How can a small protein grip a site that offers both the edge of a β-strand and the side of a helix? The strand edge presents backbone groups that need hydrogen-bond partners in the right geometry, while the helix mixes oily side chains with polar and charged ones. That is the problem posed by the protease synthase and sporulation negative regulatory protein PAI 1 from Mucilaginibacter, here paired with a 79-residue minibinder. All structures and binding effects described below come from computation, not experiment.

Target sequence: MVTIRKCNADDIPLVLDLAIKSYRETYEYLWDDRGDAYVSRFYSKEILEREIAMQGVSYFLVYTDGGAAGYFKTTENTLAPGENKDSLEIDKIYFLSQFKRKGIGKQVMLFIENLARVQHKTQLWLKVMDSSTAIPFYRAHGFTPVKSTRLDYPHMKDEFRVILTFTRRLNVLSSP

Starting binder: SSKRARLKLVNIDLTKEEIKESALELARYLKGDSSSSVSDSGDSITVTSSDSDDDDSLSVTFTSLGDGSYEIIIELNSN

Folding the sequences together gives this model.
Amino acid sequence: MVTIRKCNADDIPLVLDLAIKSYRETYEYLWDDRGDAYVSRFYSKEILEREIAMQGVSYFLVYTDGGAAGYFKTTENTLAPGENKDSLEIDKIYFLSQFKRKGIGKQVMLFIENLARVQHKTQLWLKVMDSSTAIPFYRAHGFTPVKSTRLDYPHMKDEFRVILTFTRRLNVLSSP
Amino acid sequence: SSKRARLKLVNIDLTKEEIKESALELARYLKGDSSSSVSDSGDSITVTSSDSDDDDSLSVTFTSLGDGSYEIIIELNSN
């Protein structure tokens, strides 16, 4: 059984811990400093406090029978490529490595798609590093790449600076 | 025979209208037809979707658990 909990401020310590651990497991390889500067800059209690209080920004914890498996973040009506005002961004979606093999991502994606439709969104979108092993998962869920961007962060390895923007229209029903 | 999936939602405030819309959209996405019926029993909302050319039926049930959480049950029934 998968349980999805919308976070409030009491959840911040767990979200922060999961966010730091899952980021390092997923993306440490991008960085000369193992991501330490990036994580120190962008993963803080203060950022989470602000974002959880923002209208249109939502954090969610994901549980299984084995415990807290990961988290995800959605943001309403960000500027997606092309059609931009009725979109839901999947800003973060991360699972600890021991939980990645159990179909949890599929159930989370089903929830996100349904949330977007209830909110009357016509588009999902996300950004993913071009080196990510998650790309086949997004393609299987109807996402297609529409833009590539070269990132300019300190300590990022030169061969890993490309991020892709993926989109999916919600008015097109696809079943695997 | 039947196949069943279960998901639990916690701290997600849903109006009755949002629950009906969510169940209808899930049924349409998963079954791909527009022939649906809605049943409202107070604590739960069930959408059943079927195609007259197909023995399969799909139901999506949202049940309030009374503690501010919901259970979603998706059932595919085949003859």

The binder's first strand runs along the target's, with binder K8 and V10 making backbone hydrogen bonds to target V2, I4 and K6. Binder L7, L9 and I12 add nonpolar contacts. The binder's first helix lies against target L110, N114, R117 and V118.

## Variant 1: R28E

What happens when a charge on the binder's first helix is reversed?

Result: R28E is far less likely to bind, by the model. Binder R28 only grazes target L173, and with glutamate the complex cannot be placed reliably. So slight a contact does not explain the loss. The starting design stays.

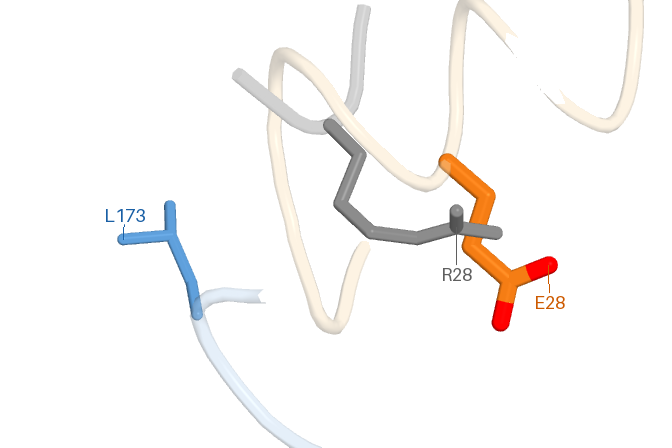
R28E beside target L173, with the old side chain gray, the new one orange and target residues blue. In every panel, a dashed line is a polar contact in that particular model; the discussion ignores those that don't recur across predictions.

## Variant 2: K8Q

Can neutral glutamine replace lysine in the paired strand?

Result: K8Q scores far below the starting design. Binder K8 hydrogen-bonds through its backbone to target V2 and I4 and rests against T3. Glutamine could make the same backbone bonds, yet no dependable complex emerges, suggesting that the side chain matters too.

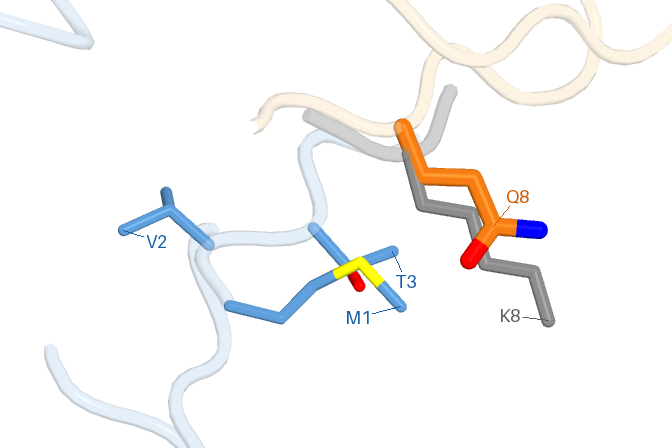
K8Q with target M1, V2 and T3.

## Variant 3: K8L

Would a nonpolar side chain suit that position?

Result: With K8L, predicted binding is much weaker. Leucine might cover target T3 as lysine does, but the model finds no convincing arrangement. Both replacements lack lysine's reach and positive charge, either of which may be important.

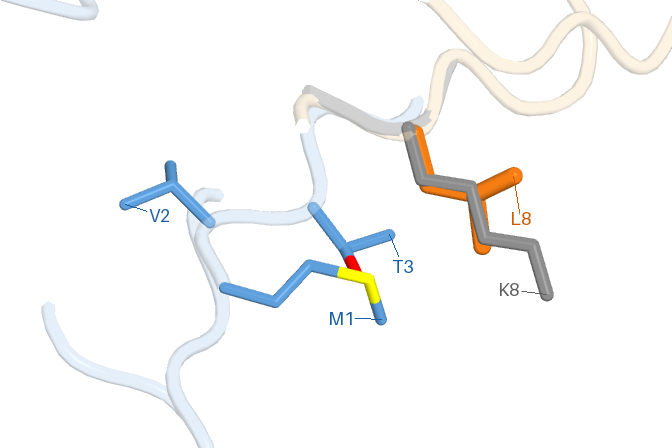
K8L with target M1, V2 and T3.

## Variant 4: R6Y+K8S

What if the strand takes an aromatic ring and a small polar residue together?

Result: R6Y+K8S is strongly disfavored by the calculation. Binder R6 normally touches target M1 while K8 pairs with the target strand, but this variant has no reliable placement. Losing K8 again is a plausible cause, though the pair does not separate the two effects.

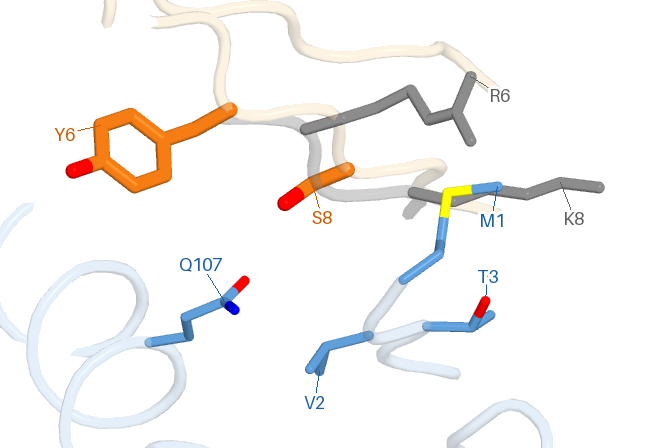
R6Y+K8S overlaid on the earlier design's pose, with target M1, V2, T3 and Q107.

## Variant 5: V10K+T63S

How does a lysine at binder position 10 fare alongside a small change in the fourth strand?

Result: V10K+T63S falls far below the starting design in the calculation. Binder V10 makes backbone bonds to target I4 and K6 and lies against R5, whereas T63 has no lasting target contact. The new complex is too uncertain to inspect. Lysine may sit poorly beside the positive R5, but T63S could also contribute.

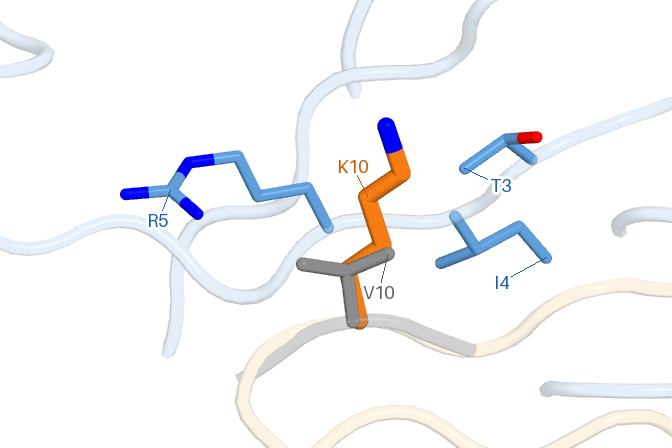
V10K overlaid on the earlier design's pose, with target T3, I4 and R5.

## Variant 6: N11D

Does it matter whether the loop after the first strand carries an amide or an acid?

Result: N11D is predicted to bind much more weakly. Binder N11 hydrogen-bonds to the backbone of target K6, and with aspartate the model settles on no clear complex. Aspartate has a similar shape, but its side chain cannot donate a hydrogen bond, which may be the difficulty.

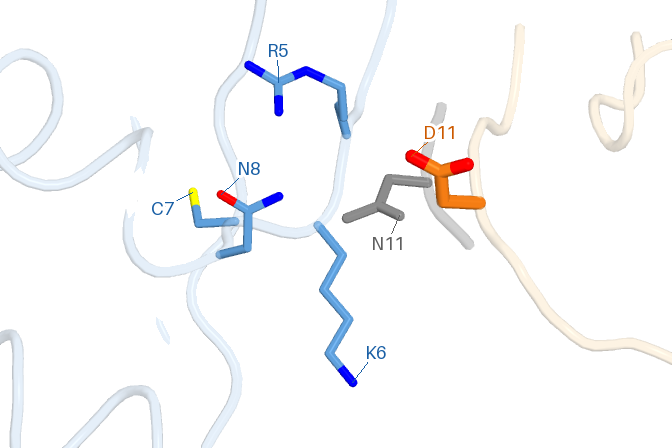
N11D with target R5, K6, C7 and N8.

## Variant 7: Y29T

What follows from shrinking an aromatic residue on the binder's helix?

Result: Y29T scores above the starting design and becomes the best design so far. Binder Y29 rests on target L110, whereas threonine only brushes L110, E113 and R117. Binder L30 now reaches L110, so removing the ring may let the helices settle into a better nonpolar fit.

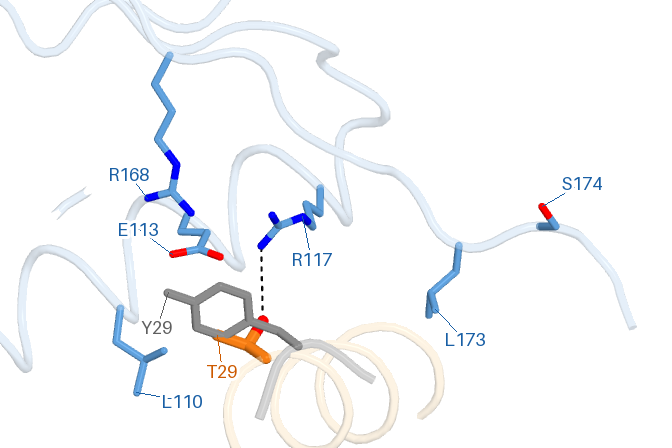
Y29T with target residues including L110, E113 and R117.

## Variant 8: S64D

Does a negative charge on the binder's fourth strand register?

Result: S64D leaves predicted binding about the same. Neither serine nor aspartate keeps a contact with the target, consistent with the lack of effect. Y29T remains the only mutation carried forward.

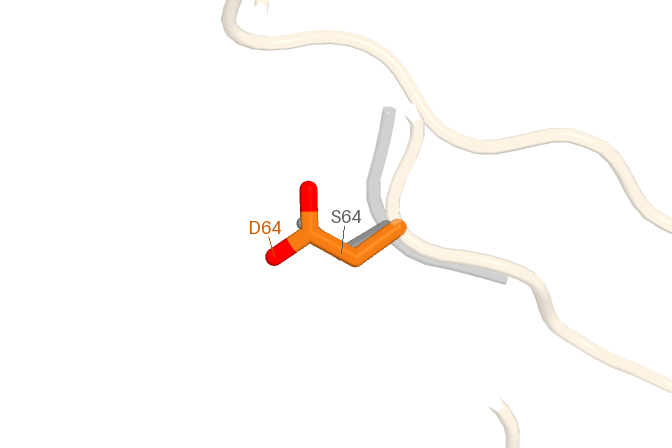
S64D, with no target residue close enough to draw.

## Variant 9: I12P

Can the binder's loop take a proline?

Result: The calculation strongly disfavors I12P relative to the best design so far. Binder I12 nestles against target F111, while the proline variant cannot be positioned with confidence. Proline is shorter and restricts the backbone, so it may both lose that contact and distort the loop.

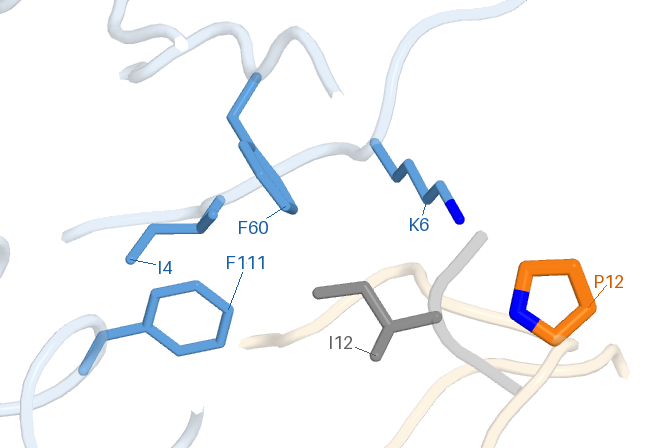
I12P overlaid on the earlier design's pose, with target I4, K6, F60 and F111.

## Variant 10: V10D

What about a negative charge next to target R5?

Result: By the model, V10D is far less likely to bind. Valine's backbone bonds to target I4 and K6 and its contact with R5 give way to an uncertain complex. Variants with either charge here fare badly, suggesting that valine's branched, nonpolar, strand-favoring character counts for more than a possible salt bridge.

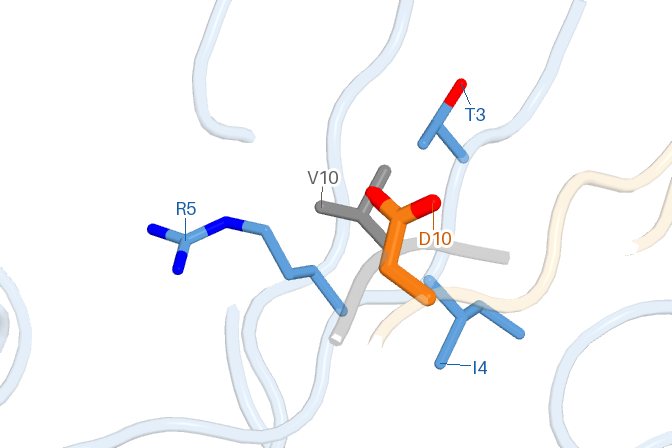
V10D with target T3, I4 and R5.

## Variant 11: E25L

What happens when a glutamate facing target R117 becomes leucine?

Result: E25L is predicted to bind more tightly and joins Y29T in the best design so far. Binder E25 lies against target R117 and L173, and leucine keeps both contacts while adding V118. This patch seems to reward nonpolar surface, to which arginine's carbon chain can contribute.

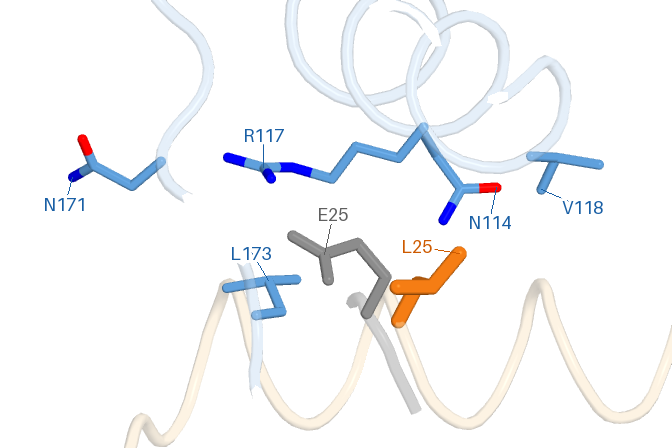
E25L with target N114, R117, V118, N171 and L173.

## Variant 12: R6K

Are arginine and lysine interchangeable at binder position 6?

Result: R6K scores about level with the best design so far and is not kept. Both side chains touch target M1, so arginine's particular head group appears unnecessary.

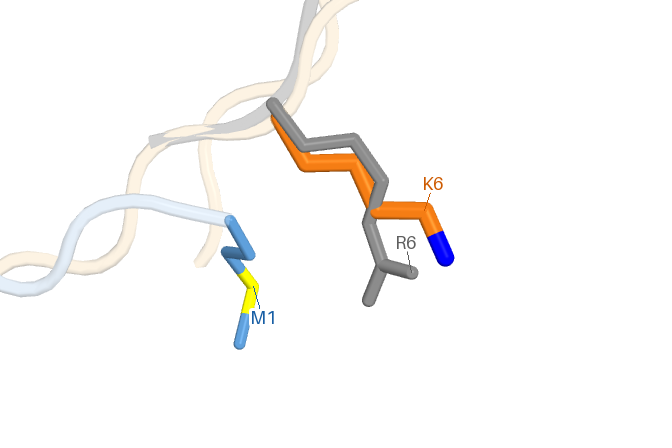
R6K with target M1.

## Variant 13: S64D+G68K

What do two new charges away from the interface do?

Result: Predicted binding is stronger with S64D+G68K, and both mutations are carried forward. Neither binder position holds a target contact before or after, so contacts do not explain the gain. S64D alone made no clear difference in an earlier design, which hints at G68K or the combination, but G68K is not tested alone.

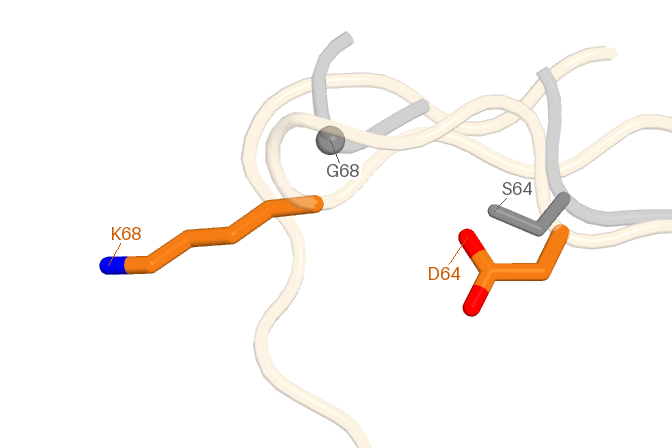
S64D+G68K, with no target residue close enough to draw.

## Variant 14: R6Y

How does tyrosine at binder position 6 behave with K8 in place?

Result: R6Y makes little difference to predicted binding and is not adopted. Tyrosine touches target M1 as arginine does and adds a backbone hydrogen bond to V2, without evident benefit. This points toward K8S as the problem in variant 4, although the surrounding design has since changed.

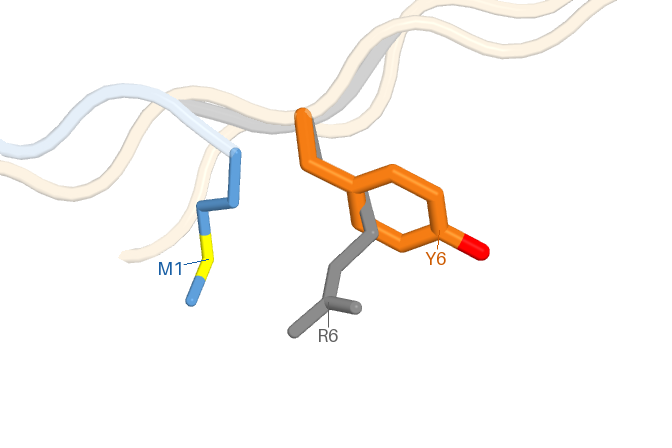
R6Y with target M1.

## Variant 15: I12P+T29Y

What if the loop proline is combined with a return to tyrosine in the helix?

Result: I12P+T29Y scores far below the best design so far. Binder I12 contacts target F111 and T29 lightly touches L110, E113, R117 and L173, but the double mutant yields no trustworthy complex. I12P alone had a similar effect, so the tyrosine's share is unknown.

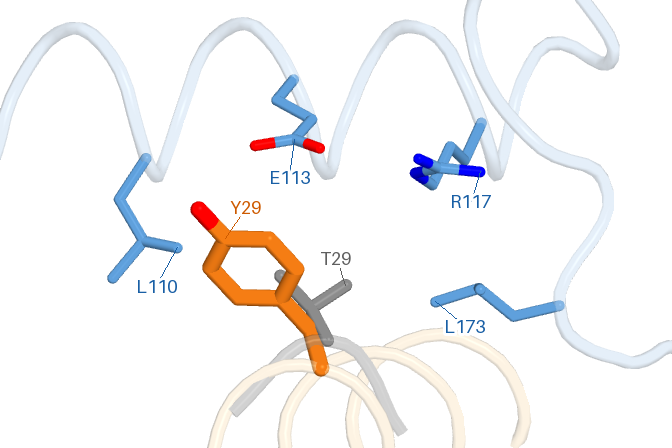
T29Y with target L110, E113, R117 and L173.

## What the target wants

The best design overall is variant 13, carrying E25L+Y29T+S64D+G68K. It scores far above the start, and its interface is predicted with confidence.

Final binder: SSKRARLKLVNIDLTKEEIKESALLLARTLKGDSSSSVSDSGDSITVTSSDSDDDDSLSVTFTDLGDKSYEIIIELNSN

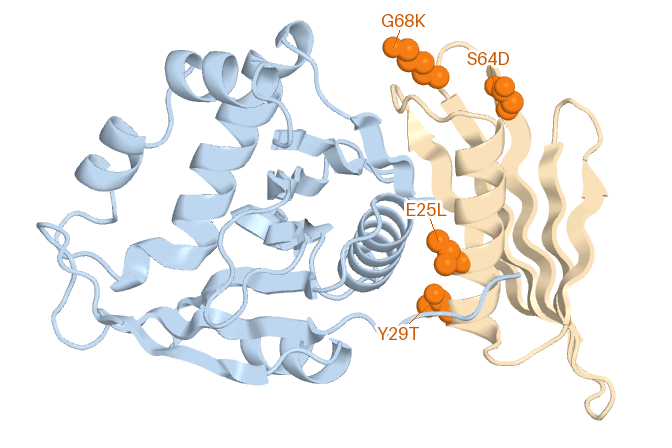
The final complex, with the target pale blue, the binder pale orange and side chains that differ from the start as orange spheres.

Along the target's strand, the predictions favor intact backbone pairing, with lysine at binder position 8, valine at 10 and asparagine at 11. Binder L7, L9 and I12 supply nonpolar contacts to target V2, I4 and F111, while position 6 tolerates arginine, lysine or tyrosine.

Along the target's helix, they favor leucine at binder position 25 against R117, V118 and L173, and a small threonine at 29, with L26 and L30 covering L110. Binder S22 hydrogen-bonds to target N114, though it is never varied. The D64 and K68 pair is favored for reasons the contacts do not reveal.

The calculations argue against replacing binder K8, putting a charge at 10, placing an acid at 11 or 28, or introducing proline at 12.